# Replacements in a minibinder against pyrophosphatase PpaX

The target was the bacterial pyrophosphatase PpaX.

Target sequence: MKLVLFDCDGTLVDSQHVIVAAMTRAFARAELALPPREAVLGIVGLSLVEAMRRLGDDDPHFPAERLADLYREAFRELRTEPGFFEPLFPGVRGVLDKLSAREDVLLGIATGKSQRGVAAVLGHHGLDGRFVTIQTADDAPSKPHPAMVLQAMAATGVHAEDTVLIGDTSFDMVMARAAGARAIGVTWGYHPRETLRQSGAERLVSDADTLVGVIDEMWEPVA

Starting minibinder: SYKFSASHWLNPKWLKLWSKYLPKLQKEAAELFKNGGSAKEAIELWEKYYDAFEKEAEKKFKK

Folding the sequences together gives this model.
Amino acid sequence: MKLVLFDCDGTLVDSQHVIVAAMTRAFARAELALPPREAVLGIVGLSLVEAMRRLGDDDPHFPAERLADLYREAFRELRTEPGFFEPLFPGVRGVLDKLSAREDVLLGIATGKSQRGVAAVLGHHGLDGRFVTIQTADDAPSKPHPAMVLQAMAATGVHAEDTVLIGDTSFDMVMARAAGARAIGVTWGYHPRETLRQSGAERLVSDADTLVGVIDEMWEPVA
Amino acid sequence: SYKFSASHWLNPKWLKLWSKYLPKLQKEAAELFKNGGSAKEAIELWEKYYDAFEKEAEKKFKK
Repeated sequence: MKLVLFDCDGTLVDSQHVIVAAMTRAFARAELALPPREAVLGIVGLSLVEAMRRLGDDDPHFPAERLADLYREAFRELRTEPGFFEPLFPGVRGVLDKLSAREDVLLGIATGKSQRGVAAVLGHHGLDGRFVTIQTADDAPSKPHPAMVLQAMAATGVHAEDTVLIGDTSFDMVMARAAGARAIGVTWGYHPRETLRQSGAERLVSDADTLVGVIDEMWEPVA
Repeated sequence: SYKFSASHWLNPKWLKLWSKYLPKLQKEAAELFKNGGSAKEAIELWEKYYDAFEKEAEKKFKK
């Protein structure tokens, strides 16, 4: 039995425009200047409060918790607006379909989103019921703490050597490797290739159509 | 309280230093699970190595 864990933002869904829009509303409502786009996208994957603390350079007077609340409100508003656009990355649906068809594979999620946020994404894309374990900011310390991966392994009974995390950030790579699991970095998300390699990615994938093959290579016995 | 700072994982120098600790942590975590260790024990092992890393990083790179 194998466990394949996915990050959500930057790995499954192309959320960059929605995240920046929600951040823009949150900072405007707090009467604060929005950080540069690159800084905003660079903290995607962290729990929301930790992400806000980083955007405020860890200043204890920066209103990180208030901004987190304003961001949650803004994101809920955007989700109901006519221009809402949070597509799956190209090829991702095919990857999930191929893996779901396998009797030896369990799917899971490890994300900085809340449980409610994940449920909204899955419902939006018709992916309800695909994932046997969903580990979120509600259930564990922020990435790169290994707890999300450790809890997913415990919930499924799958050992670390049979577990792989698919993610797009250094937070994902460090989290997976710290749990003793395997790590694949995807290059279509928010962190650059060298950051993924340096933080512990065992393989890098730039085309989702090759991902299932790369996963299988990592588990195949050497002849 | 848990004190992971995101800035450690965005800085190439901190990531390079962490790569020194990661192989030891992974080896010990694998042995822990093979011997029936719990997720809680694995988290404690992670925190041990993270604390050592953070102390060295602050000494090397300042605050």

All structures and binding effects were predicted by computer rather than measured.

## Variant 1: L15P and L22F

The replacements L15P and L22F decreased predicted binding relative to the starting design, the first template (the best design so far). Both lay in binder helix 2. Neither design could be placed reliably on the target, so contacts offered no explanation, although proline generally disturbs helices. Neither replacement was kept.

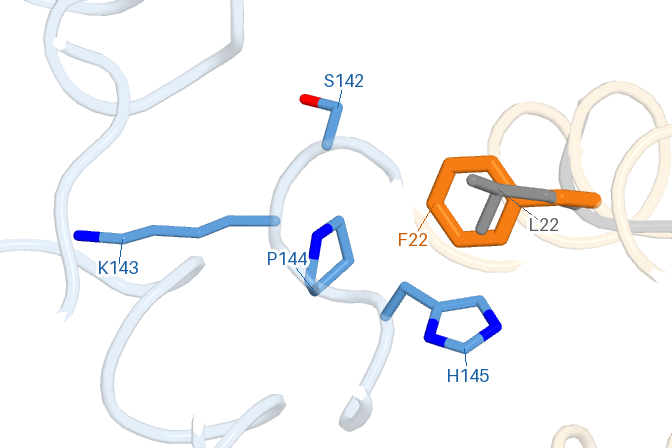
L22F near target Pro144 and His145, with the old binder laid onto the new pose (old side chain gray, new orange, target residues blue). Each close-up shows one of several predicted models, with close polar atoms joined by dashes; the text goes by what most predictions agree on, which may be fewer bonds.

## Variant 2: L10Q and W46F

With L10Q and W46F, the binder was predicted to hold far more tightly than the template, and a well-defined complex emerged. Gln10 in binder helix 1 lay against target His191, while Phe46 in helix 3 nestled among target His145, Pro146 and Ala178. The smaller ring may have fitted where tryptophan could not, and glutamine may have suited a polar neighbor, but their contributions were not separated. This variant became the template.

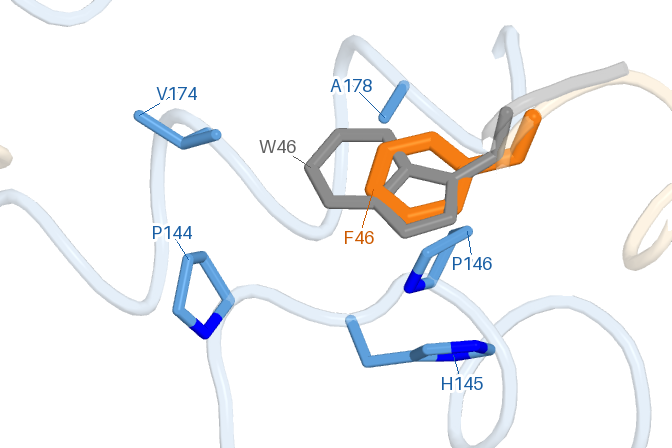
W46F with target His145, Pro146 and Ala178.

## Variant 3: Q10T and I43W

Relative to the template, Q10T and I43W made a far poorer predicted binder, with no dependable placement. Binder Gln10 had touched target His191, and Ile43 in helix 3 had met target His145 and Ala147. Threonine may have been too short for the first site, or tryptophan too bulky for the second. The template stayed.

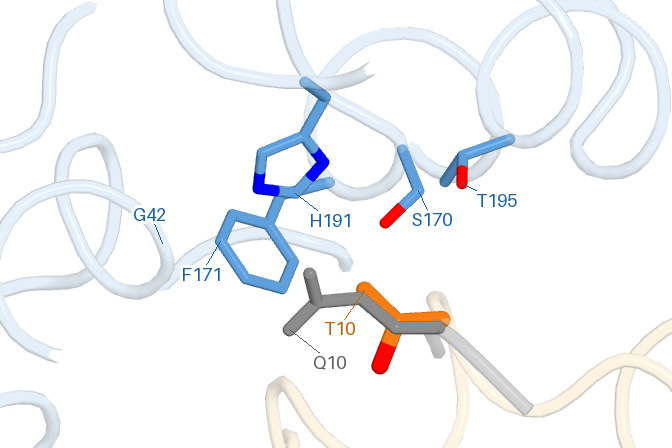
Q10T near target Phe171 and His191, with the variant laid onto the template's pose.

## Variant 4: Q10M and I43A

Predicted binding fell sharply with Q10M and I43A, and the binder's position became uncertain. Methionine removed the amide beside target His191, while alanine removed most of the side chain that had covered target His145 and Ala147. Together with variant 3, this suggested a preference for medium size at binder position 43, though both variants also altered Gln10. The pair was discarded.

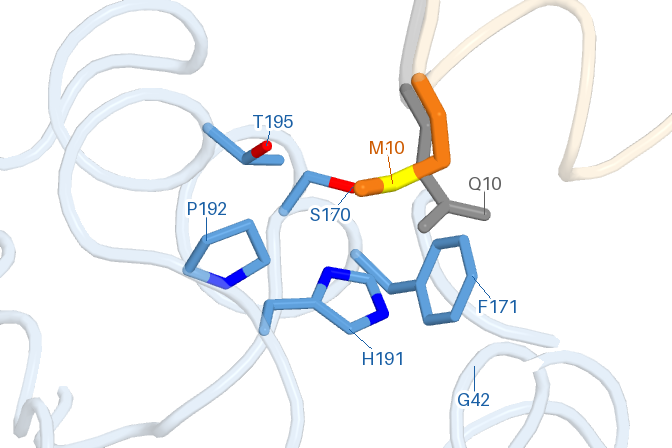
Q10M near target Gly42, Phe171 and His191, superimposed on the template's pose.

## Variant 5: F4V, Q26R and F46L

The variant carrying F4V, Q26R and F46L was expected to bind far more loosely than the template and was dropped. It lacked a clear placement. In the template, the binder's loop residue Phe4 and helical Phe46 had both touched target His145, so two aromatic rings were removed from one patch. Gln26 in binder helix 2 had hydrogen-bonded to the backbone of target Arg177, where another arginine might have met repulsion.

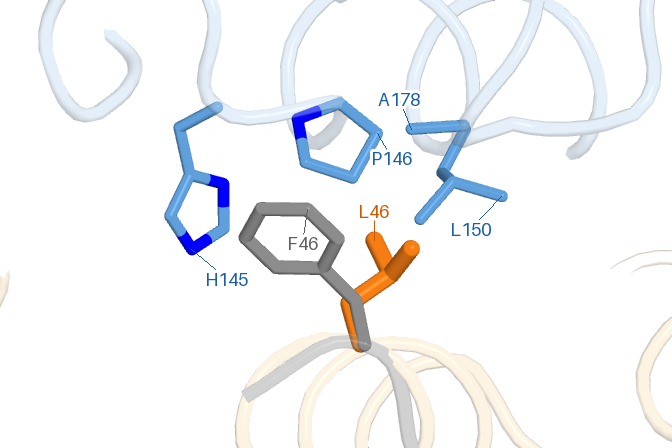
F46L among target His145, Pro146, Leu150 and Ala178, laid onto the template's pose.

## Variant 6: A6L and F46L

Compared with the template, A6L and F46L gave a much poorer modelled binder, whose contacts could not be assigned. Ala6 in binder helix 1 had sat against target Leu46, Arg54 and Phe171, perhaps leaving no room for leucine. At binder position 46, leucine lacked the flat ring that had met target His145 and Pro146. Either could have caused the loss, and neither was retained.

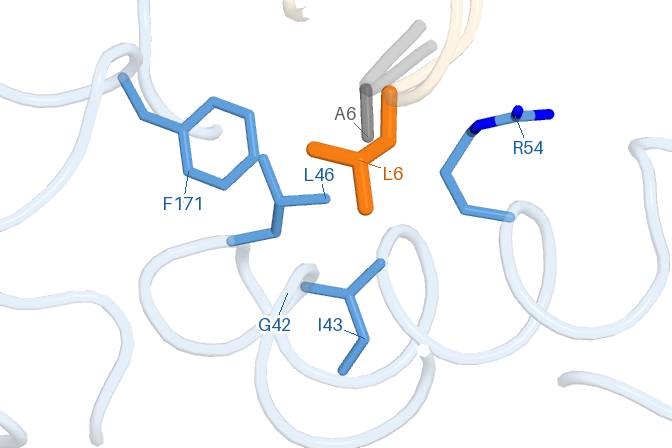
A6L beside target Leu46, Arg54 and Phe171, superimposed on the template's pose.

## Variant 7: Q26A and F46E

Q26A and F46E brought a large decrease in computed binding and left no trustworthy complex. Alanine could not reproduce the side-chain hydrogen bond from binder Gln26 to the backbone of target Arg177. Glutamate put a charge where binder Phe46 had covered the nonpolar target residues Pro146 and Ala178, probably a costly place to shed water. The template was unchanged.

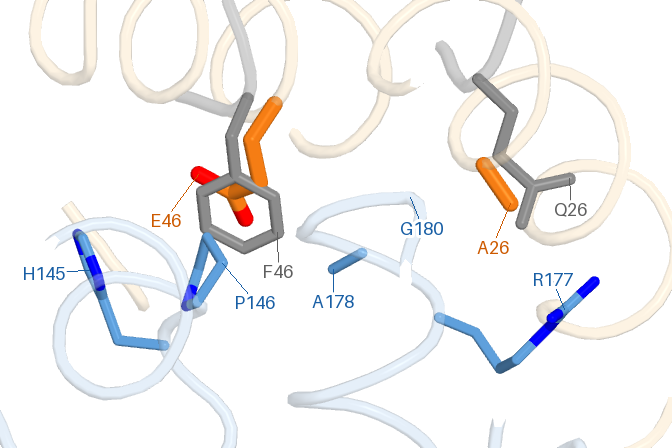
F46E and Q26A with target His145, Pro146, Arg177 and Ala178.

## Variant 8: Y2F and L15F

With Y2F and L15F, predicted binding was far looser than the template's, and no reliable arrangement was found. The binder's loop residue Tyr2 had touched target Asp58, and Leu15 had rested on target Gln198 and Ser199. Losing a hydroxyl near an acid, or forcing a rigid ring into leucine's space, might have been responsible. Both replacements were rejected.

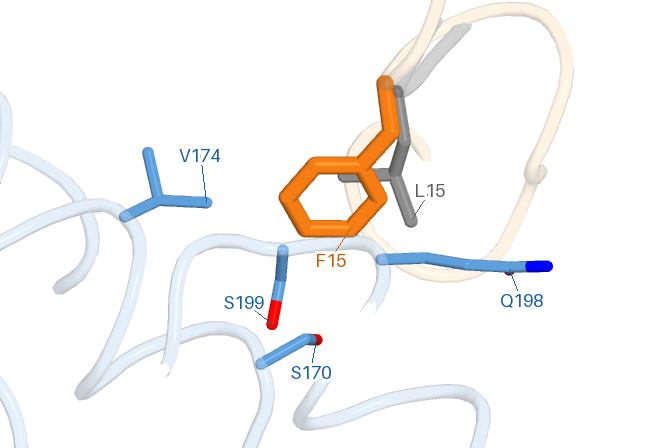
L15F near target Gln198 and Ser199, laid onto the template's pose.

## Variant 9: L15F, W18R and E47N

Relative to the template, L15F, W18R and E47N made a far poorer predicted binder, which could not be placed with confidence and was set aside. Trp18 in binder helix 2 had covered target Val174, an unlikely partner for charged arginine. Glu47 in helix 3 had hydrogen-bonded to target His145, which the shorter asparagine might not reach. L15F again accompanied a large loss, without being isolated as its cause.

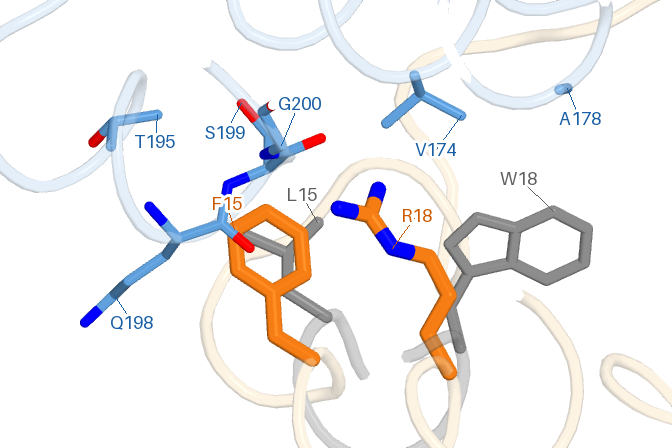
L15F and W18R near target Val174, Gln198 and Ser199, superimposed on the template's pose.

## Variant 10: L25I, F33Q and A39V

L25I, F33Q and A39V produced a large increase in predicted binding. In binder helix 2, Phe33 had leaned on target Leu150. Gln33 instead lay against target His159 and hydrogen-bonded to Glu161 and the Ala160 backbone, suggesting that an amide suited this polar target loop.

Val39 in binder helix 3 kept alanine's contact with target Leu150, whereas Ile25 in helix 2 only grazed target Ala178, which leucine had met more fully. Binder Gln10 also gained a hydrogen bond to target His191. All three replacements entered the template.

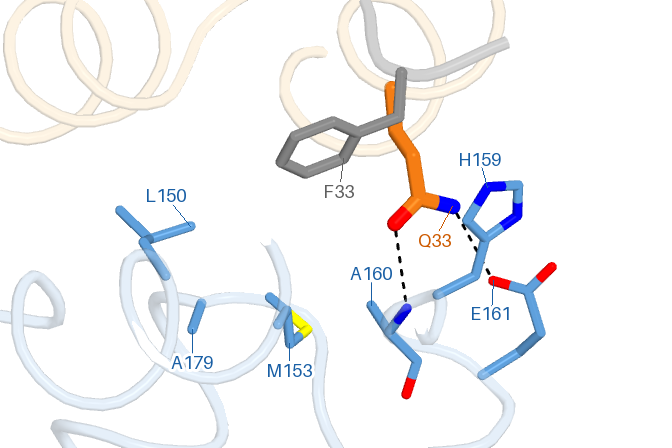
F33Q with target Leu150, His159, Ala160 and Glu161.

## Variant 11: F4N and Q26R

The binder with F4N and Q26R was predicted to hold more loosely than the template. Its residue 4 moved from target His145 to Glu50. Binder Arg26 kept the hydrogen bond to the backbone of target Arg177 and touched Gly180, but brought its positive charge close to that of Arg177, a plausible penalty. Binder Gln33 also lost its bond to target Glu161. The template stood.

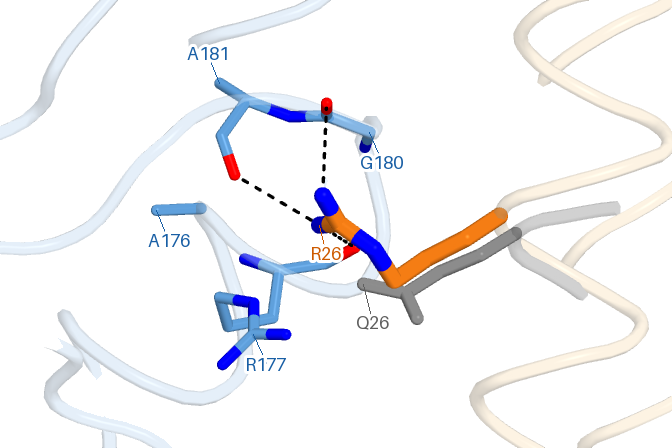
Q26R beside target Arg177 and Gly180.

## Variant 12: I25L and A29L

Against the template, I25L and A29L made a better predicted binder. Restoring binder Leu25 recovered the packing against target Ala178. One helical turn along, Leu29 reached target Ala179, where alanine had made no lasting contact. The leucines plausibly filled space over these small nonpolar residues.

Elsewhere, binder Tyr2 gained contact with target His145, and binder Pro12 with target Gln198. Binder Trp18 left target Val174, and binder Glu47 lost its bond to target His145. This variant became the template.

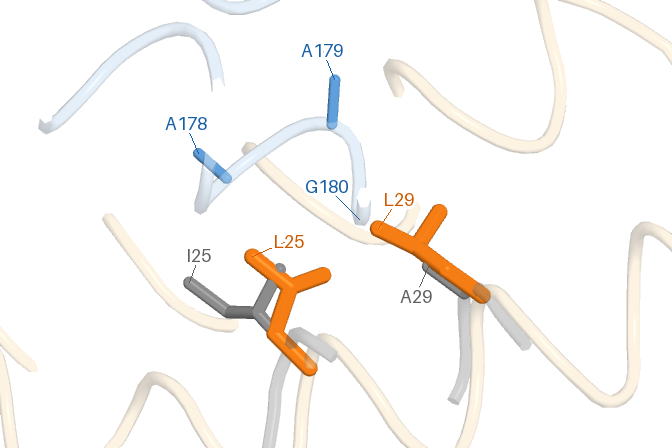
A29L and I25L with target Ala178, Ala179 and Gly180.

## Variant 13: L15Q and Q26D

Computed binding dropped steeply with L15Q and Q26D. Binder Gln15 touched target Ser199 but lost leucine's contact with Gln198. Binder Asp26 formed a salt bridge with target Arg177 in place of the bond to its backbone. Meanwhile, binder Gln10 left target His191 entirely, and binder Gln33 lost its bond to target Glu161. The new charge pair apparently could not offset these losses, and the variant was discarded.

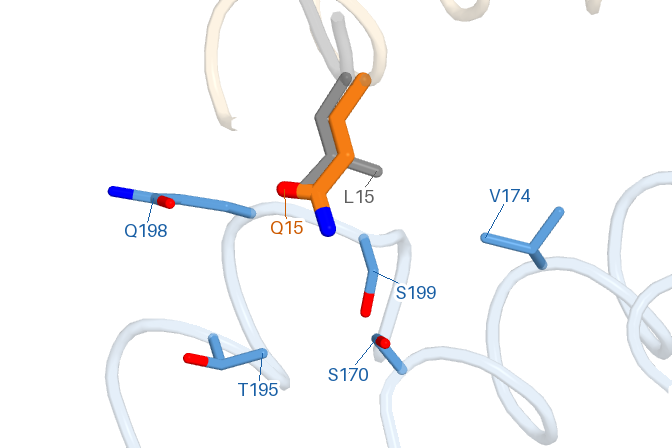
L15Q near target Val174, Gln198 and Ser199.

## Variant 14: W9F and L15N

With W9F and L15N, the binder was expected to be looser than the template. In its helix 1, Phe9 still met target Pro144 and Val174, but the contact with target Phe171 and the backbone hydrogen bond to target Ser170 disappeared. Binder Asn15 traded leucine's packing for a bond to the backbone of target Gln198.

Binder Phe4 and Ala6 reached target Pro144, and binder Gln33 bonded to the backbone of target Val158, but Ala6 and Gln10 lost target Arg54 and His191, respectively. The smaller ring may have let helix 1 shift. Neither replacement was kept.

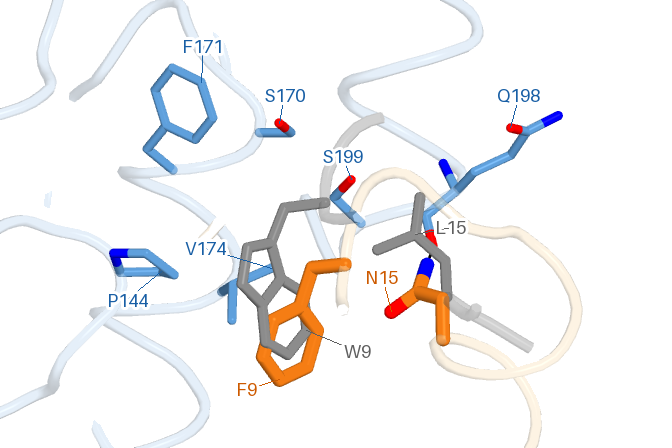
W9F and L15N with target Pro144, Ser170, Phe171 and Gln198.

## Variant 15: Q10M, Q33R and V39I

Relative to the template, Q10M, Q33R and V39I made a poorer predicted binder. Binder Met10 turned from target His191 to Gly42 and Phe171. Binder Arg33 exchanged glutamine's loop contacts for a bond to the backbone of target Ala179, and binder Ile39 touched target Gln151 and Ala154 rather than Leu150 and Gln151.

Binder Trp18 and Glu47 regained their earlier contacts, while Pro12 left target Gln198. Losing the glutamines' hydrogen bonds may have outweighed the gains. The template was retained.

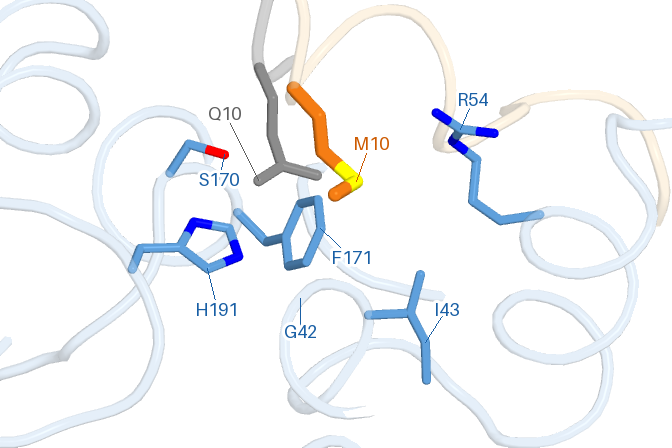
Q10M with target Gly42, Phe171 and His191.

## The resulting design and the target's preferences

Variant 12 was the best overall, with far stronger predicted binding than the start. It carried L10Q, A29L, F33Q, A39V and W46F.

Final sequence: SYKFSASHWQNPKWLKLWSKYLPKLQKELAELQKNGGSVKEAIELFEKYYDAFEKEAEKKFKK

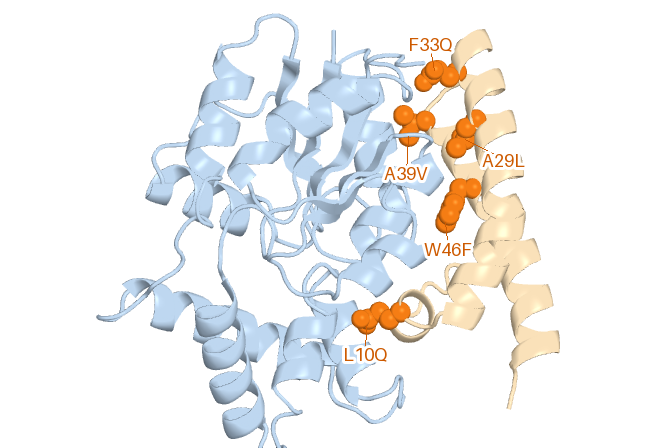
The final complex, with the target pale blue, the binder pale orange and side chains that differ from the start as orange spheres.

Because replacements always came in groups, preferences at single positions remained inferences. The predictions favored large aromatic side chains at two binder positions: Phe46 against target His145, Pro146 and Ala178, and Trp9 against target Pro144, Phe171 and Val174. Around them, they favored a small Ala6 and medium aliphatic side chains: Leu15 at target Gln198 and Ser199, Leu25 and Leu29 over target Ala178 and Ala179, Val39 at target Leu150, and Ile43 at target His145. For polar contacts, they favored neutral glutamines at binder positions 10, 26 and 33, bonded respectively to the target's His191, Arg177 backbone, and Ala160 and Glu161.

The predictions disfavored variants with leucine or glutamate at binder position 46, extra bulk at 6, a very large or very small residue at 43, either charge at 26, or any tested substitute for Leu15.